Side-chain replacements in a minibinder against a putative transposase

The starting design was a 64-residue minibinder modelled against a putative transposase from the methanotrophic gill symbiont of Bathymodiolus platifrons. All structures and binding changes described here were computed from predicted interfaces, and none was measured.

The target sequence, which may be a single domain of the protein, was: MDNKPKLPRHHVARQKLCLRATTDYWVNAMDGQPFMVINKAVDPGMIKVIENDILPQLEKRLPTFVNAEELKSDPLLHRFTLVCDRESYSPPFFKRMKAQRVACLTYHKYPGENWPEEEFLPYAVTLSSGEQTQLNLAERGHCLSNGLWVREIRKLSQKGHQTSIIGTDYRSEMIPLAVAMFAR

The starting binder sequence was: MKPKEAQKKIDELLEKFGLSQSLFKLDLEEGDEVEIEKDEPPNEYTIRVYYKGKLRQRNIIYQP

Co-folded model of the target and the binder:
């Protein structure tokens, strides 16, 4: 793992953490390397596990990815991004995480109307397997019910279906965020 | 607008918000038409690059 020359250490500072959830909450780095597993006998829901168990452990284990000077100079910069592939859509939760300078990325539960297909552009992407494919992607800002503005990214499938993700990671490039959710 | 004017406006926006030029990877070329739209809220800007009437790039500047 450490002998891979492709990623500079500076890119590790912006690496997203992926949550893959059953009653065992697996926390992995975006390269797939496991950080921790949190087991719950009774599943209290992903948001509670994140706030009560995962974040406290991350505070102890993660290096400083973004220094205090950078965070102070850019209010939209976050310490890291939590990539959630289960039901974690909660405007109050996103606001609490943003207050701690932690960005979230999740599926948009009720995206509303389709966007015009001409807004979608093709992007060549490389999957973690090394396989190359194409994603048709579009992006807009979106205001949640609590007034929080989020970044909304959509994928257009070959069948014309649109899948929407939203998040508070405004400073990462769109393609890595899209790959984290749509093409893992 | 034309690429030279657009690049100047984009540079001004990035400086205004204290953002690095490396955050925006726009390759503006001769023949491109650039549209910069200020979205109602938040104070975000959508930058669209067209070539011969077809959208070929889009970037968004987010602001709190």

The binder laid its third strand across the target's surface, presenting L55, R58, I60 and Y62 to a site built largely from strands. Just beyond, binder P64 rested on the target loop residues P75 and L76. In other binder loops, P41 and P42 lay against target W149, L19 leaned on target R171, and K25 formed a salt bridge with target E173. Each mutant was made from the working design, the best found up to that point, and compared with it.

The first mutant combined L19I and Y62R. Binder L19 had lain against target R171. Y62 had hydrogen-bonded to target E139, packed against R151 and Y170, and made a backbone hydrogen bond to R171. The mutant was predicted to bind far worse and could not be placed reliably on the target. Arginine lacks tyrosine's broad aromatic ring and may have been repelled by target R151 and R171, although the change in branching at position 19 could also have contributed.

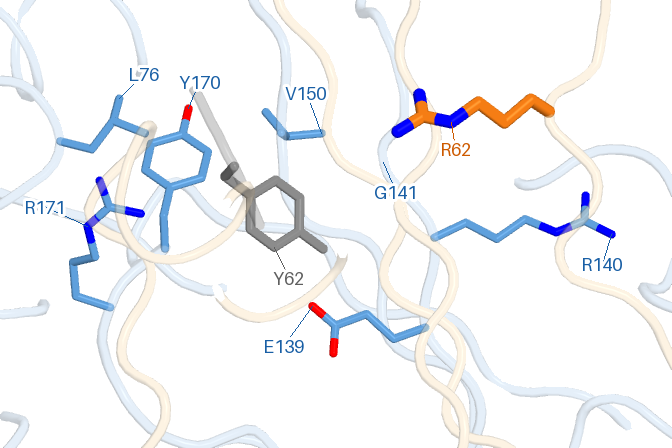
Y62R laid onto the earlier pose near target E139, R140, Y170 and R171, with the old side chain gray, the new one orange and target residues blue. These views use one predicted model apiece and draw its polar contacts as dashes; the description keeps to bonds found in a majority of the models.

L55N altered a third-strand leucine that packed against target E119 and L121. The modelled interface deteriorated severely, and no dependable bound arrangement emerged. Asparagine is close to leucine in size but ends in a polar amide. It was probably a poor cover for L121 and the hydrocarbon stem of E119.

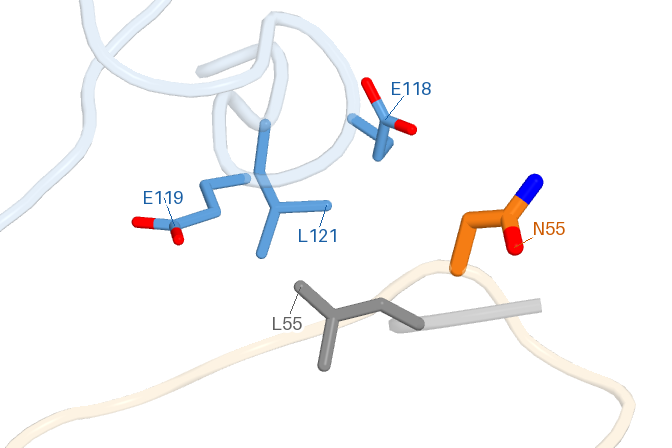
L55N laid onto the earlier pose beside target E118, E119 and L121.

P41T and I60T came together. Binder P41 had rested on target W149, while I60 lay across target E139 and R140. Computed binding fell steeply, leaving the binder's position uncertain. Threonine keeps isoleucine's branching but offers less nonpolar surface, and in place of proline it loosens the backbone. Either change could have been responsible.

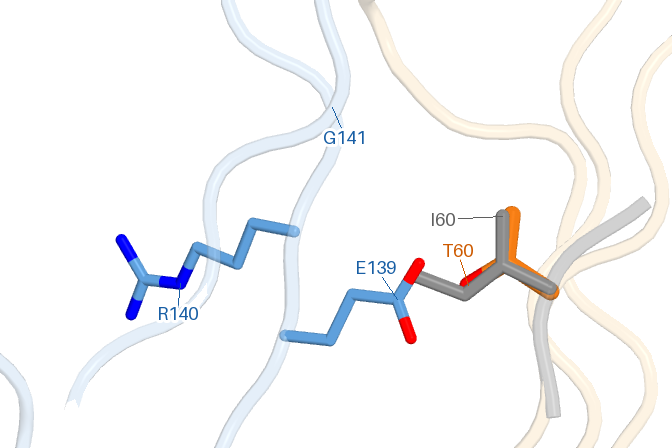
I60T laid onto the earlier pose beside target E139, R140 and G141.

E44A shortened a glutamate in the binder's second strand that only grazed target G141 and W149. The modelled interface improved, and E44A entered the working design. The alanine made no persistent contact in this model, so the benefit may have come from removal. A carboxylate near a tryptophan ring can lose some of its water without gaining a charged partner.

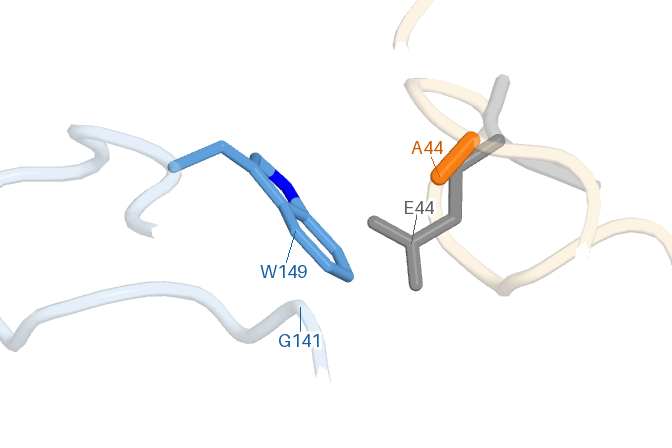
E44A beside target G141 and W149.

K25W put a large aromatic group into a binder loop. In the working design, K25 no longer kept its salt bridge to target E173 or any other lasting contact. Computed binding went down. The tryptophan found no regular partner either, so the contacts did not explain the loss.

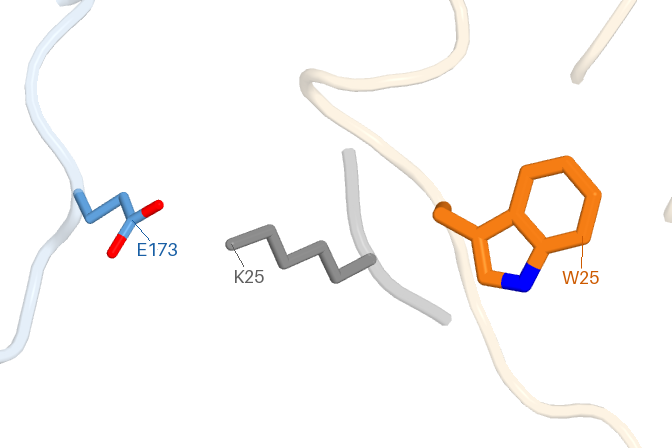
K25W with target E173.

R58Q replaced a third-strand arginine that hydrogen-bonded to the backbone of target E119, L137 and E139 and packed against A138. Predicted binding was much poorer, and the model could not settle on a placement. Arginine's long side chain ends in a group that can donate hydrogen bonds to several backbone carbonyls at once. The shorter, neutral glutamine probably could not span them.

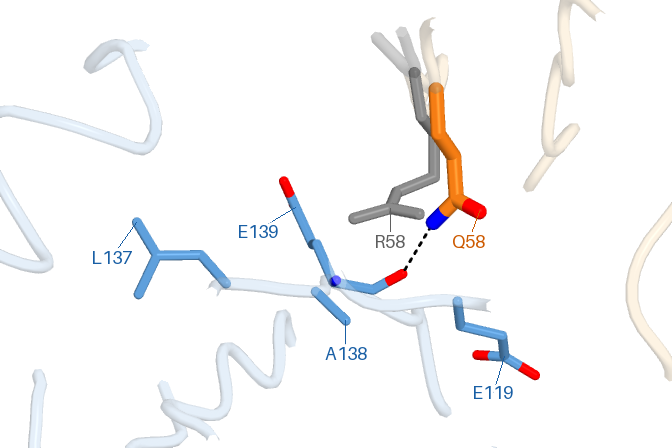
R58Q with target E119, L137, A138 and E139.

Q63V changed the binder's penultimate residue, which brushed target L76. This mutant was predicted to bind better and became the working design, now carrying E44A and Q63V. The valine also touched L76 only lightly, but elsewhere binder L23 came to rest on target R171. A compact, branched, nonpolar residue may have suited the neighboring leucine or steadied the end of the strand.

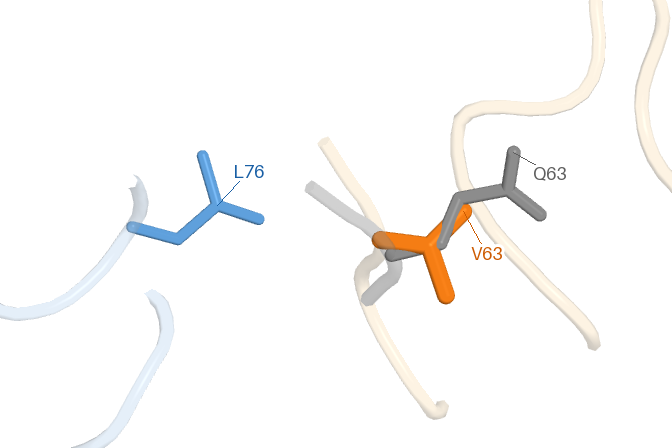
Q63V beside target L76.

The next mutant paired E40I with R58M. Binder E40 had only skimmed target W149, whereas R58 bonded to the backbone of target E119 and L137 and lay against A138. The modelled interface deteriorated sharply, with no trustworthy placement. Methionine is long and flexible, but its side chain cannot donate those hydrogen bonds. The result echoed R58Q and pointed to the missing arginine, though E40I was never tested alone.

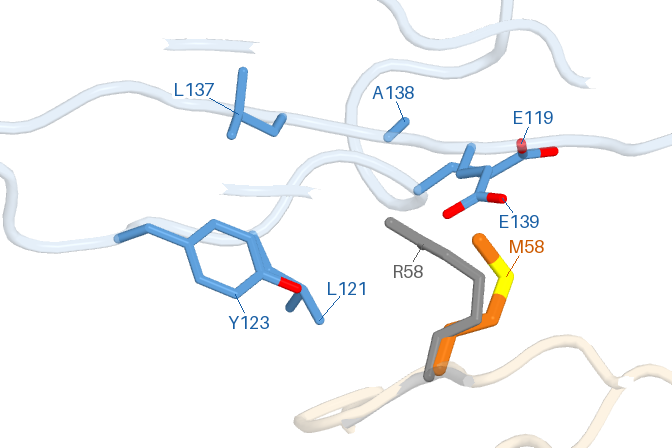
R58M laid onto the earlier pose near target E119, L137, A138 and E139.

P3V altered the beginning of the binder's first helix, where the proline had no sustained contact with the target. Computed binding was essentially unchanged, and the replacement was not kept. The valine likewise stayed clear of the target, which probably explained the tolerance.

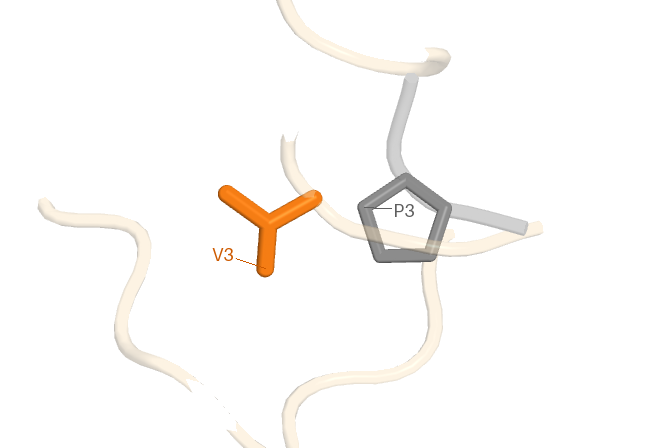
P3V, with no target residue close enough to be drawn.

L19A and P64Y were introduced together. Binder L19 now made only glancing contact with target D74 and R171, and P64 sat against target P75. The pair was predicted to bind far worse. A19 had no stable contact, Y64 packed against L76 instead of P75, and binder L23 lost its contact with R171. The small alanine may have left its loop less well supported, or the rigid tyrosine ring may have fitted badly at the chain's end. The two effects could not be separated.

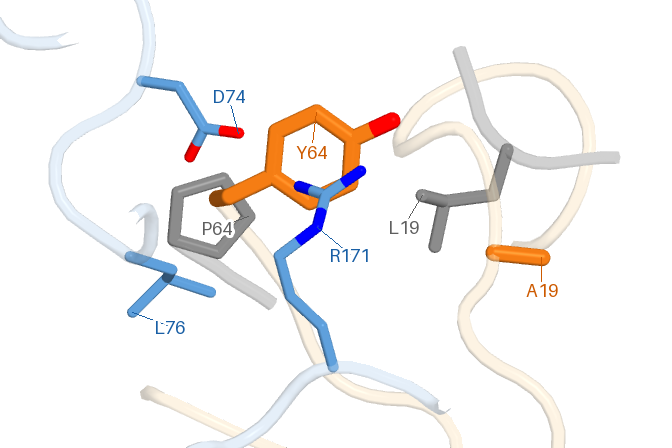
P64Y and L19A near target D74, L76 and R171, with the old binder laid onto the new pose.

P64L replaced the same terminal proline, again starting from its contact with target P75. The modelled interface held about level, and the working design retained proline. The leucine reached target L76, W149 and Y170, while binder Y62 lost a contact with target G141. The new hydrophobic packing may simply have balanced what was given up.

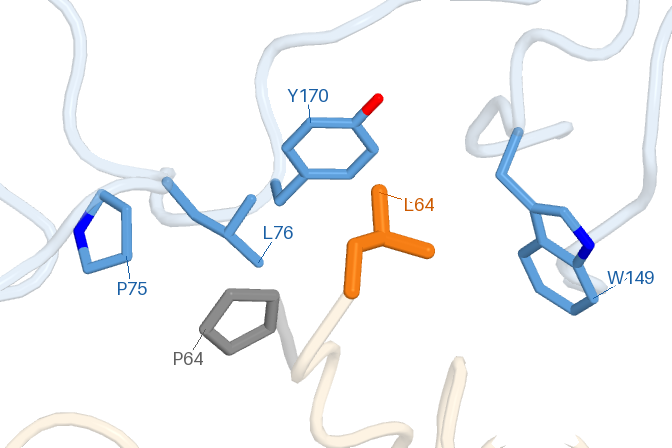
P64L among target P75, L76, W149 and Y170.

V63E placed a negative charge where the binder's valine lightly touched target L76. Computed binding went down by a wide margin. The glutamate still grazed L76, but binder L23 parted from target R171 and binder Y62 from target G141. Valine had now done better here than both glutamine and glutamate, suggesting that a long polar side chain, especially a charged one, suited this spot poorly and could disturb neighboring contacts.

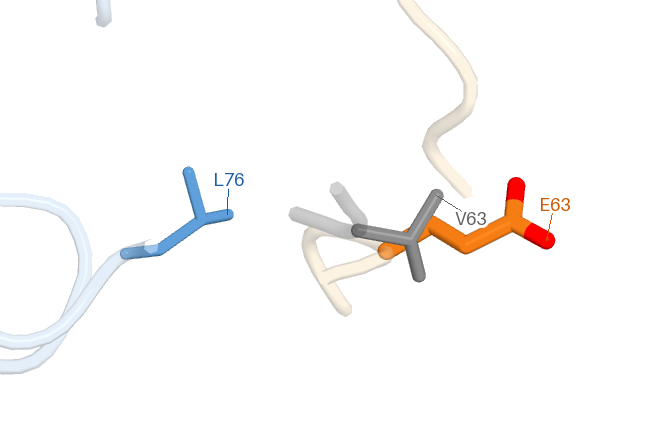
V63E beside target L76.

P41G was combined with V63Q, which restored the original glutamine. Binder P41 and V63 had been in slight contact with target W149 and L76, respectively. The modelled interface deteriorated. Both new residues kept those slight contacts, but the binder shifted. Its P42 moved onto W149 as D39 and N43 came off that ring, and Y62 lost its packing with target G141. Undoing the favorable Q63V probably accounted for some of the decline, and a more flexible glycine loop may have added to it.

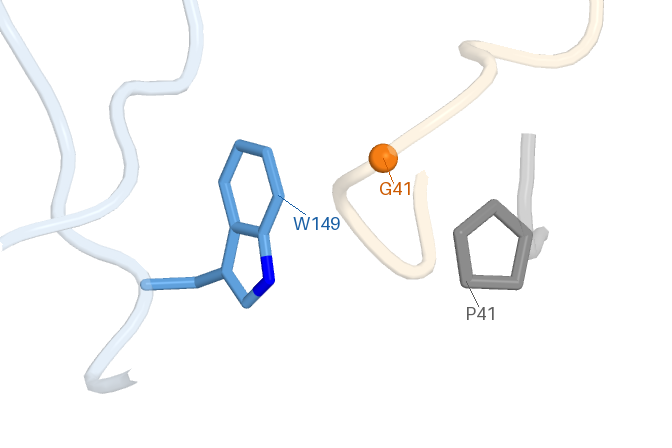
P41G beside target W149, with the old binder laid onto the new pose.

Q57N shortened a third-strand glutamine that just reached target L121. Predicted binding stayed much the same, so glutamine was retained. The asparagine skimmed target L121 and Y123. Exchanging one amide for another at the margin of the interface apparently mattered little, even next door to R58.

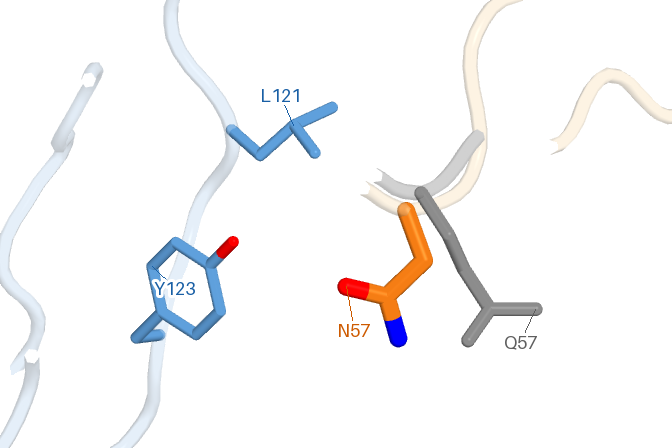
Q57N near target L121 and Y123.

L23K and D39S changed two binder loops. L23 had packed against target R171, and D39 against target W149. Computed binding went up, and both replacements joined the working design. K23 had no lasting target contact and S39 stayed against W149, while binder L19 and P41 regained their packing on R171 and W149, respectively. As with E44A, removing a carboxylate near the tryptophan may have helped, but neither replacement could be credited alone. The contact between L23 and R171 was evidently dispensable in this combination.

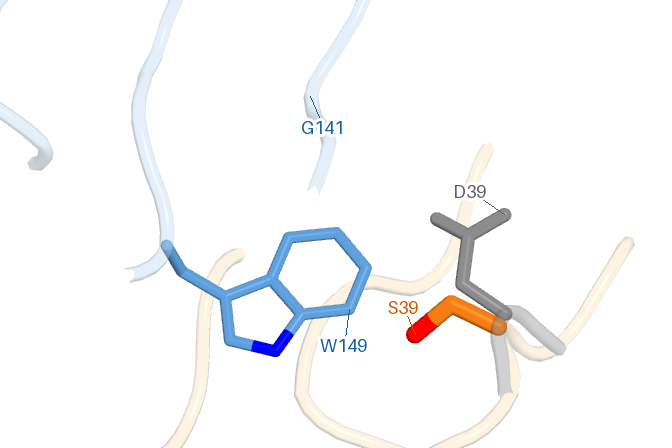
D39S beside target G141 and W149.

That mutant was the best design overall. It carried L23K, D39S, E44A and Q63V, had a confidently modelled interface, and was predicted to bind far better than the starting design.

Its sequence was: MKPKEAQKKIDELLEKFGLSQSKFKLDLEEGDEVEIEKSEPPNAYTIRVYYKGKLRQRNIIYVP

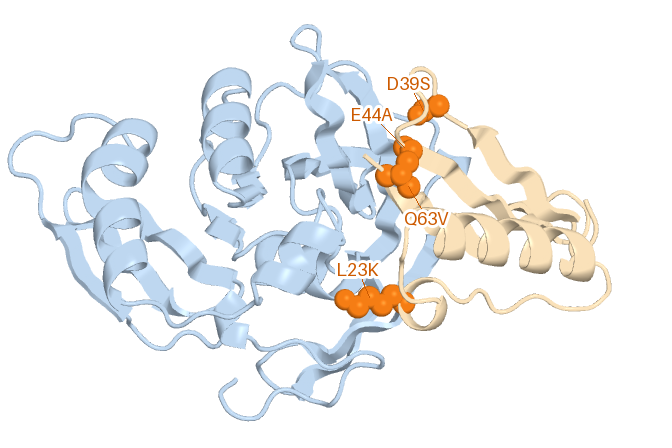
The final complex, with the target pale blue, the binder pale orange and the side chains that differ from the start shown as orange spheres.

Against this target, the predictions favored preserving the contacting face of the binder's third strand. The clearest requirements were a nonpolar residue at 55, leucine here, against target E119 and L121, and arginine at 58 to hydrogen-bond with the target backbone at E119 and L137. I60 over target E139 and R140, and Y62 among E139, R151, Y170 and R171, also appeared worth keeping, as did L19 on R171, though these were replaced only in double mutants.

Around target W149, the predictions favored small, uncharged side chains. In the final model, binder S39, P41, N43 and A44 all packed against it, and N43 added a hydrogen bond. Near target P75 and L76, valine was preferred at binder position 63, and proline or leucine served at 64. Positions 3 and 57 tolerated the replacements tried. The changes to avoid, by the same predictions, were a polar residue at 55, loss of arginine at 58, an acidic residue at 44 or 63, and tryptophan at 25.